User: Which surface of the target does this antibody Fv cover?

Expert: A patch of loops, strands and neighbouring helices on a metal-dependent transcriptional regulator from Alicyclobacillus. Structures and binding effects here are computed predictions; none comes from a laboratory measurement.

User: The target sequence is: MPFSPTQEDYLEAIWDLTMRHGYVRVKDVATTLEINSSAVSKMIEKLHKDGIVERRRYMGFRMTPDGYQRGQKLHERRTVIKAFLERMELDSSDTVHQTVEGVEHYVSDEVLNNMRHFLDFIQLHPQWWEQYRNWRKFDNVQNEDVQNDESFNP

The starting binder is: VH: QVQLQQSGAELARPGASVKLSCKASGYTFTSHNMNWVKQRTGQGLEWIGEIEISSGKLYYNEKFKGKATLTADKSSSTAYMQLSSLTSEDSAVYFCTRISYDEEDDTYALDYWGQGTLVTVSA VL: QAVVTQESALTTSPGETVTLTCRSSTGAVTDGNNANWVQEKPDHLFTGLIGGTSNRVPGVPARFSGSLIGDKAALTITGAQTEDEAIYFCALLFDDPIVFGGGTKLTVL

Co-folded model of the target and the binder:
């Protein structure tokens, strides 16, 4: 069953915390996602019922093997999307980050696989990639010239 | 005001059983778990077990399985611990203590303690 | 099976800052161990001070603070008072079991 975007944000946060500590506390998730602890507790209960996390009596929560695999898949998705956008040579890392956050939940396995294939292709064909990069710069200059052309006057 | 009032001292012979009580007041009894702790003279503390009052779920220190039995009566807000097959090793002071959960911080505290019940096992 | 170790005794003076420590045989103490500190005064008067590493139980004086220092849990008494003379136990909350340290006897001159 697919997760909602909100559930994916939880899984990604929990996966990151698990990699660092080996356990996850409600407070740590709440801090990471910038939400209140009662909302986190309710979602953790739902994820527990779905077999994604398991409760610890005193040591917080941890991911089940299924939860870990699903979280890892989401992390890999984010990594591919980020790498694809970095090839666009955007002006700031903030633009890359904001774009990843905005689209990642809606990138299907098919789209992700094609992004991955594209990245593999340009890694194996650096001369093609350089030709494309030069074309892109040249095209941008031509478009600026057209936009600045005030050929009609009122 | 939270209080945990324990039953009075017990004197028992080897092989007997005793049942200790811990009456809670000043809070909703079912909202917290109750723990039991052993202290022998001149020694530290040993955790015996925990009862989740709301559900009756039990957790025991392996060393005390078969020795201690934890129960509770919700209607009287009283937790109980029965010690069976008493030996001189069971002579100690026994405490009940409440454990509180802070949902916002995801933390636990052994915040209130009973006054202790002395159990003396002598031939 | 974890062993929790504390200093057996410490001596301080009124107004001084003293730090008690709590070590686990299984590795570093972390926030996941929910370190607790409990005070024992004569005769068997136990008072919970700290839970969850640093959260003071309501009504506990602000001079008591909890933290992690290196691999250990720590209880710091800032500006010790004569009534702080007591035995202090730490407890680490493992899923199985809760484990108490041996206790630190704090003497305040």
């Amino acid at each position: 069953m697919p997760f909602s975007p909100t559930q994916e944000d939880y899984l990604e946060a929990i996966w990151d915390l698990t990699m660092r500590h080996g356990y996850v506390r409600v407070k740590d998730v709440a801090t990471t996602l910038e939400i209140n602890s009662s909302a986190v507790s309710k979602m953790i209960e739902k994820l527990h019922k779905d077999g994604i996390v398991e409760r610890r009596r005193y040591m917080g929560f941890r991911m089940t093997p299924d939860g870990y695999q699903r979280g890892q898949k989401l992390h890999e998705r984010r990594t591919v999307i980020k790498a694809f956008l970095e090839r666009m040579e955007l002006d700031s890392s903030d633009t890359v980050h904001q774009t990843v956050e905005g689209v990642e939940h809606y990138v299907s396995d098919e789209v992700l696989n094609n992004m991955r294939h594209f990245l593999d292709f340009i890694q194996l064909h650096p001369q093609w990639w350089e030709q494309y990069r030069n074309w892109r710069k040249f095209d941008n200059v031509q478009n600026e010239d057209v936009q600045n052309d005030e050929s009609f006057n009122p | 005001q939270v209080q945990l009032q324990q039953s009075g001292a017990e004197l028992a012979r080897p092989g007997a059983s005793v049942k200790l009580s811990c009456k809670a007041s000043g809070y909703t009894f079912t909202s917290h778990n109750m723990n039991w702790v052993k202290q022998r003279t001149g020694q530290g503390l040993e955790w015996i077990g925990e009862i989740e009052i709301s559900s009756g779920k039990l957790y025991y220190n392996e060393k005390f399985k078969g020795k201690a039995t934890l129960t509770a009566d919700k209607s009287s807000s009283t937790a109980y611990m029965q010690l069976s097959s008493l030996t001189s090793e069971d002579s100690a002071v026994y405490f009940c203590t409440r454990i509180s959960y802070d949902e916002e911080d995801d933390t636990y505290a052994l915040d209130y303690w009973g006054q202790g019940t002395l159990v003396t096992v002598s031939a | 099976q974890a062993v929790v170790t504390q200093e057996s005794a410490l001596t301080t003076s009124p107004g001084e800052t003293v730090t008690l420590t709590c070590r686990s045989s299984t590795g570093a103490v972390t926030d996941g161990n929910n370190a607790n500190w409990v005070q024992e005064k004569p005769d068997h008067l136990f008072t919970g001070l700290i839970g969850g590493t640093s959260n003071r139980v309501p009504g506990v004086p602000a001079r008591f603070s909890g933290s992690l220092i290196g691999d250990k849990a720590a209880l710091t008494i800032t500006g010790a008072q004569t009534e702080d003379e007591a035995i202090y136990f730490c407890a680490l909350l493992f899923d199985d079991p809760i484990v108490f340290g041996g206790g630190t006897k704090l003497t305040v001159l």

How are residues labelled?

Expert: H: and L: mark the binder's heavy and light chains, and target residues have no prefix. Numbering is sequential along each chain. Each candidate is compared with the parent sequence, the best design so far.

User: What is the expected affinity change for H:E103Y+L:G32R?

Expert: An increase, so both edits are kept. In CDR-L1, glycine offers only a backbone hydrogen bond to Y23. Arginine rests against Y23, bonds to its backbone and forms a salt bridge with D28, despite the like charge of R25 nearby. H:103, in CDR-H3, only grazes the target either way. The arginine plausibly helps, but neither edit is isolated.

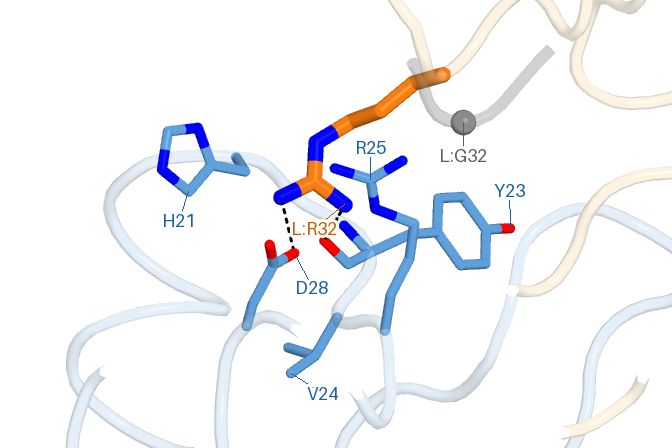
L:G32R near Y23, R25 and D28, with the old side chain gray, the new one orange and target residues blue. Throughout, dashed lines are the polar contacts of just the one model drawn; the discussion ignores those that don't recur across predictions.

User: After H:E50L+L:D95N, is the binder predicted to attach better?

Expert: No, less well, and its placement is uncertain. H:E50 in CDR-H2 pairs with R57 and hydrogen-bonds to Y58, neither of which leucine can do. L:D95 in CDR-L3 has little contact to lose.

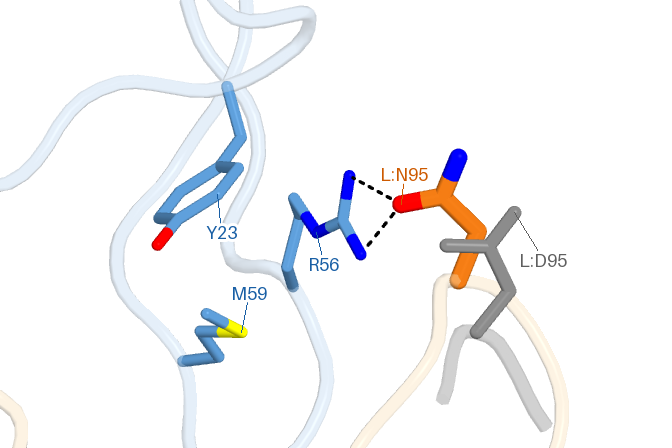
L:D95N near Y23, R56 and M59.

User: Characterise the predicted effect of H:D105E+L:D95T.

Expert: Strongly unfavourable, with no dependable binding geometry. H:D105 in CDR-H3 only brushes R25 and K27, and L:D95 is similarly peripheral, so the contacts don't explain the loss.

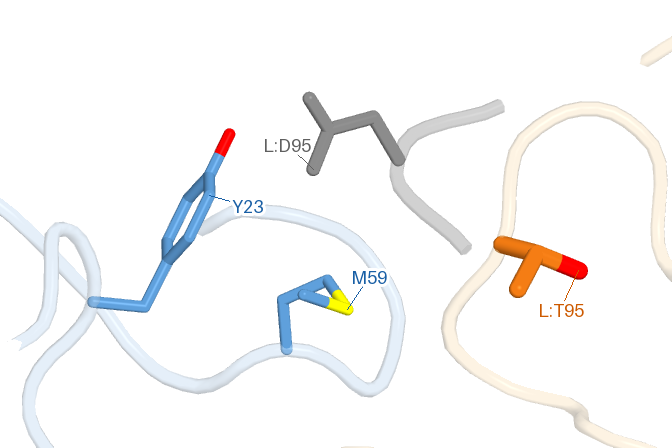
L:D95T near Y23 and M59, laid onto the parent's pose.

User: Does H:D105L+L:D95Y make the modelled binder less effective?

Expert: Yes, and its position is again unresolved. Removing two acids beside a basic patch may cost attraction, but the edits can't be separated.

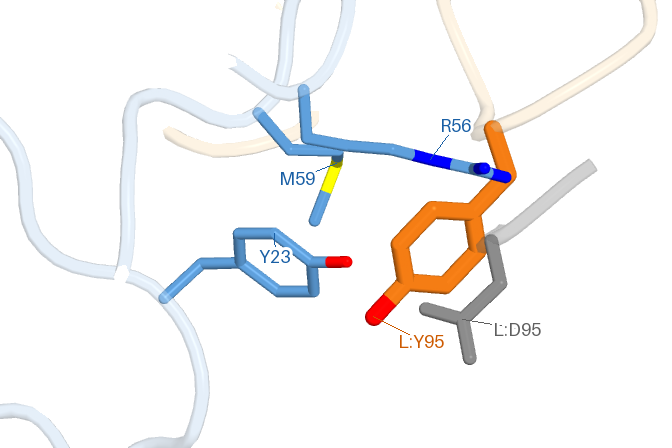
L:D95Y near Y23, R56 and M59.

User: Where does H:D106R+L:N34F land in the predictions?

Expert: Far below the parent sequence, without a reliable pose. H:D106 in CDR-H3 pairs with R55 and lies against R25, where arginine could be repelled. Phenylalanine cannot replace the hydrogen bond from L:N34 in CDR-L1 to the Y58 backbone.

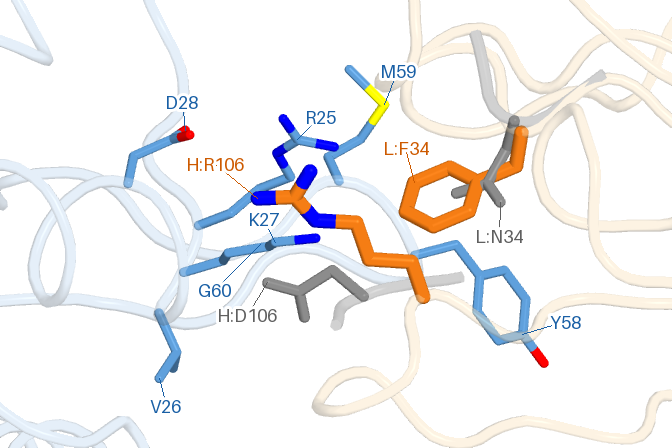
H:D106R+L:N34F near R25, Y58 and G60, laid onto the parent's pose.

User: Is H:E50R+H:D105G expected to bind more strongly or weakly?

Expert: Much more weakly, with no trustworthy placement. Arginine replaces R57's acidic partner with a like charge, and glycine may loosen CDR-H3. Either could contribute.

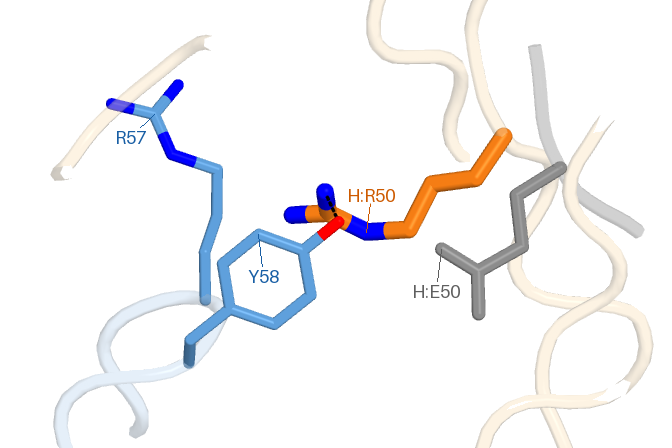
H:E50R near R57 and Y58.

User: How is affinity expected to change with H:Y103D?

Expert: It rises, and the edit is carried forward. Both residues merely skim V26. Elsewhere, L:D31 gains a salt bridge with R25, while H:D106 loses its bridge with R55 and meets M59. The benefit may come from general attraction to this basic surface or from the loop resettling.

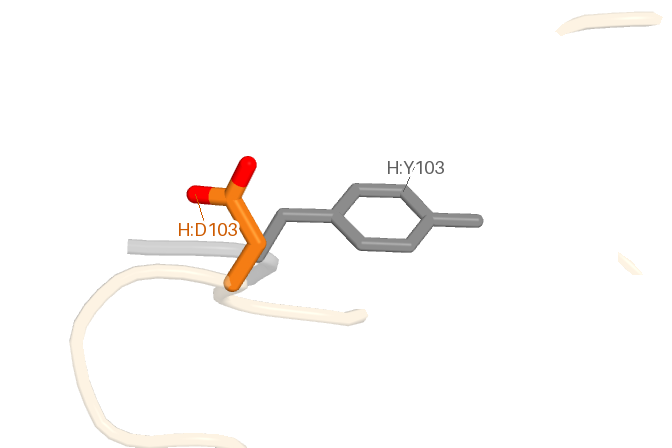
H:Y103D, with no target residue close enough to be drawn.

User: Would L:D95N alone attach better in the model?

Expert: No, about as before, so the parent sequence stays. A hydrogen bond to R56 replaces the salt bridge that aspartate now makes. This points to H:E50L as the problem in the earlier pair, although the parent has since changed.

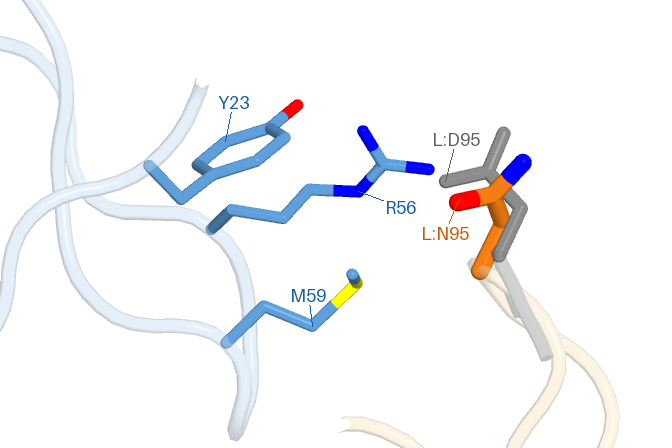
L:D95N near Y23, R56 and M59.

User: What is the computed effect of H:E52F+H:D106T?

Expert: Favourable, and both are kept. H:E52 in CDR-H2 has no lasting contact, whereas phenylalanine lies against R57 and Y58, both good partners for an aromatic ring. H:106 shifts from M59 and G60 to R25 and M59. H:D103 also pairs with R55, and H:E104 reaches K27 and S37. The credit can't be divided.

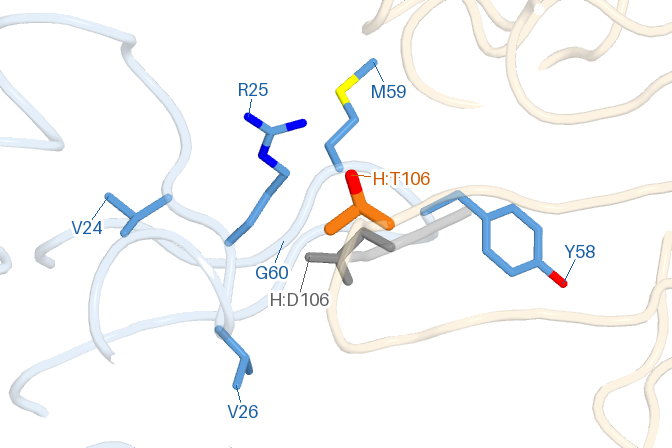
H:D106T near R25, M59 and G60.

User: Is L:L93F predicted to make the binder less effective?

Expert: Yes, much less, leaving the pose in doubt. This CDR-L3 leucine sits against Y58 and M59, and a ring may not fit with the present neighbours.

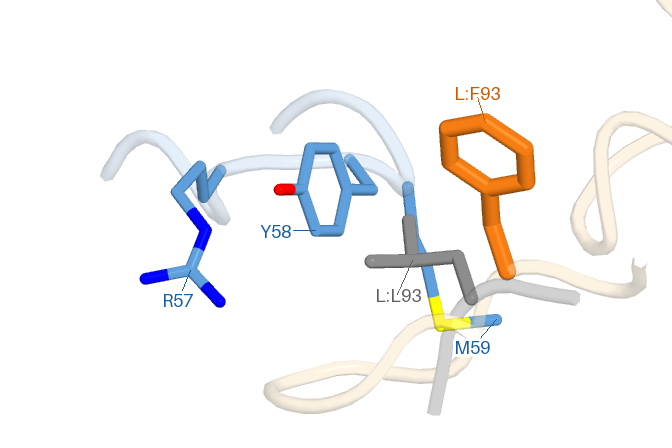
L:L93F near R57, Y58 and M59.

User: Where is H:E50D+H:I99L predicted to land?

Expert: Far below the parent sequence, with no settled placement. Aspartate keeps the charge but may be too short to engage both R57 and Y58. Leucine also reshapes the contact that H:I99 in CDR-H3 makes with Y58.

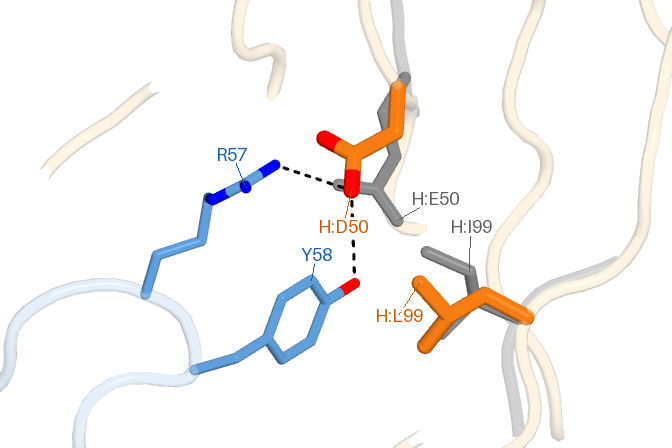
H:E50D+H:I99L near R57 and Y58.

User: Is H:Y101T a stronger or weaker binder in the model?

Expert: Much weaker. This CDR-H3 tyrosine leans on Y58, while threonine makes no steady contact. The binder shifts: L:I98 meets Y58, but H:N33 loses its hydrogen bond to it, and H:E50 and H:F52 lose their packing against it. The large ring appears to hold this pocket together.

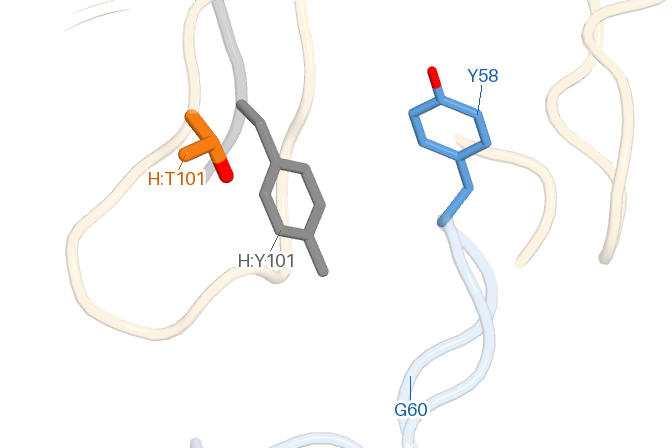
H:Y101T near Y58 and G60.

User: What affinity change is expected from H:Y108F+L:P97V?

Expert: An increase, and both join the parent sequence. H:108 in CDR-H3 stays against Y58 without its hydroxyl, and valine in CDR-L3 just reaches R57, where proline has no stable contact. These small differences don't clearly explain the gain.

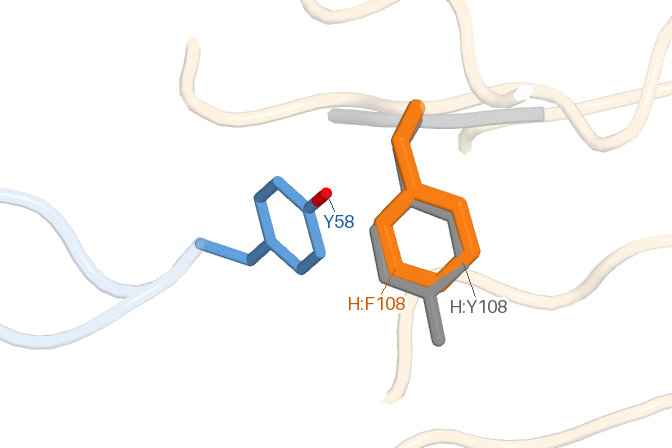
H:Y108F beside Y58.

User: Is attachment predicted to improve after H:N33H+H:F52V+H:I99L?

Expert: No, it worsens. Histidine in CDR-H1 preserves the hydrogen bond to Y58 and adds packing, and leucine still touches Y58. Valine, however, gives up the ring's contacts with R57 and Y58, a plausible but unisolated cause.

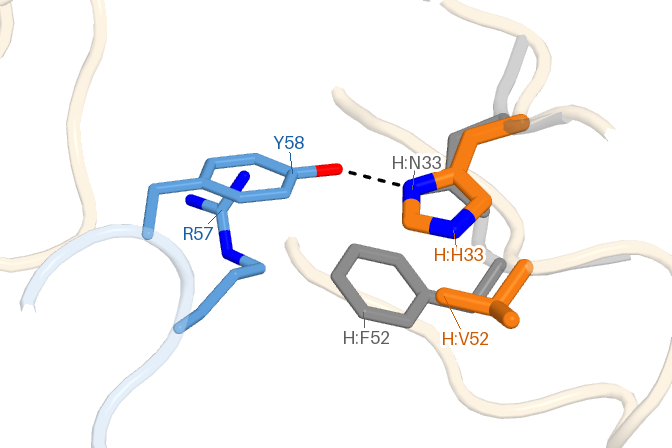
H:N33H+H:F52V near R57 and Y58.

User: How would you characterise the modelled effect of H:D105E+H:F108M?

Expert: Unfavourable. Glutamate turns a contact with K27 into a salt bridge, methionine still touches Y58, and the light chain gains contacts. But H:E104 loses its hold on V26, K27 and S37, which may outweigh those gains.

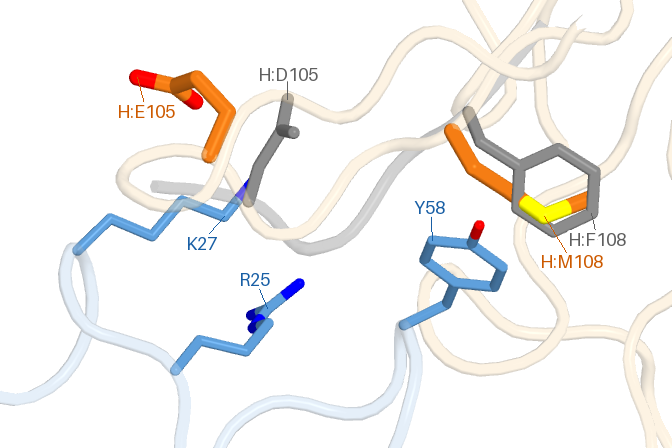
H:D105E+H:F108M near R25, K27 and Y58.

User: Is L:L93F+L:D95E+L:V97I expected to be less effective?

Expert: No, more effective, and all three are kept. Phenylalanine presses against Y58 and M59, which leucine now only brushes. The longer glutamate pairs with R56 and touches M59, firming up aspartate's faint contact. L:97 still just skims R57. Since L:L93F alone fares badly in an earlier parent, its fit seems to depend on its surroundings.

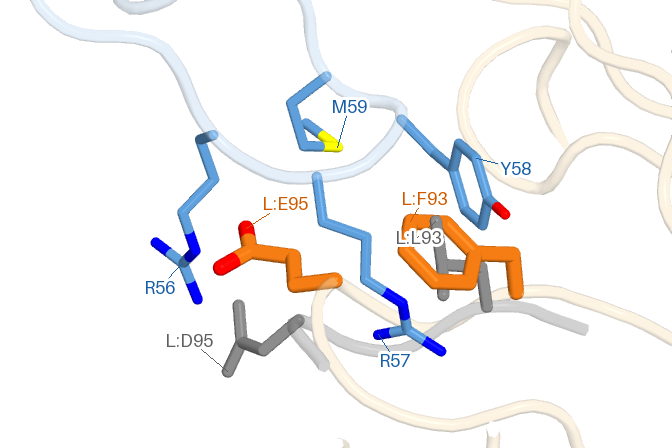
L:L93F+L:D95E near R56, Y58 and M59.

User: Where does the prediction place H:T106Q+H:F108L?

Expert: Far below the parent sequence. Glutamine bonds to the V26 backbone but gives up threonine's hydrogen bond to R25 and contact with M59. Leucine still touches Y58. H:E104 again loses V26, K27 and S37, suggesting that CDR-H3 is disturbed.

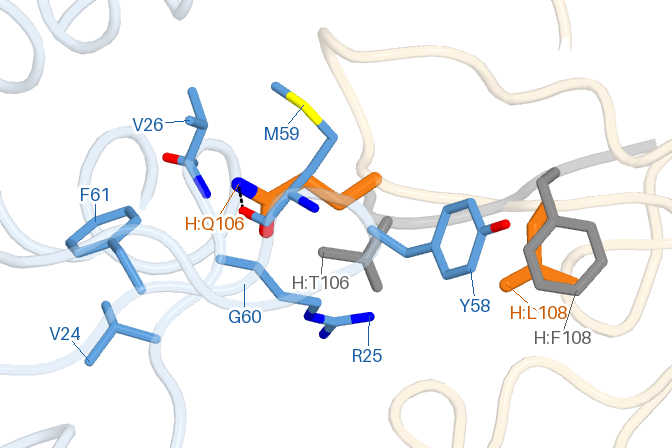
H:T106Q+H:F108L near R25, V26, Y58 and M59.

User: Which design is best overall?

Expert: The one carrying H:E52F+H:E103D+H:D106T+H:Y108F and L:G32R+L:L93F+L:D95E+L:P97I. It is predicted to bind far better than the start, with a confidently modelled interface.

Its sequence is: VH: QVQLQQSGAELARPGASVKLSCKASGYTFTSHNMNWVKQRTGQGLEWIGEIFISSGKLYYNEKFKGKATLTADKSSSTAYMQLSSLTSEDSAVYFCTRISYDDEDTTFALDYWGQGTLVTVSA VL: QAVVTQESALTTSPGETVTLTCRSSTGAVTDRNNANWVQEKPDHLFTGLIGGTSNRVPGVPARFSGSLIGDKAALTITGAQTEDEAIYFCALFFEDIIVFGGGTKLTVL

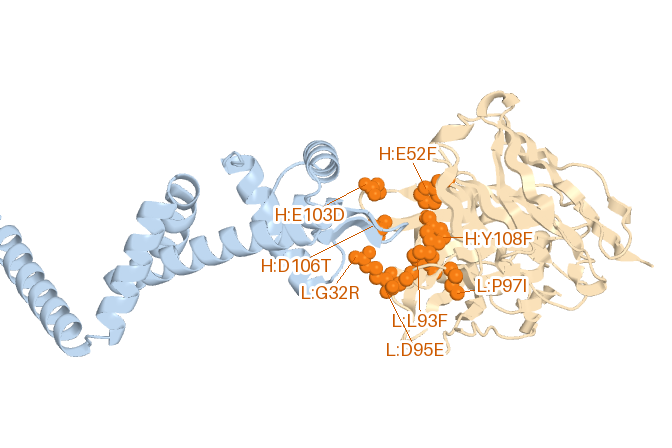
The final complex, with the target pale blue, the binder pale orange and changed side chains as orange spheres.

User: What does this target want from a binder?

Expert: The predictions favour enclosing the loop residue Y58 with aromatic rings at H:52, H:101, H:108 and, given suitable neighbours, L:93. H:I99 adds packing, while H:N33 and H:E50 supply hydrogen bonds.

Around that pocket, they favour acids facing the target's arginines: H:E50 for R57, H:D103 for R55, L:D31 for R25, and L:E95 and L:D96 for R56, though asparagine is tolerated at L:95. At the edges, L:R32 covers Y23, the compact H:T106 fits against R25 and M59, and H:E104 holds V26, K27 and S37.

They argue against shrinking H:Y101. With less certainty, because those edits come in combinations, they also disfavour replacing H:E50 or H:D105, putting long side chains at H:106, and removing the rings at H:52 or H:108. A new salt bridge may not pay if a neighbour loses its grip.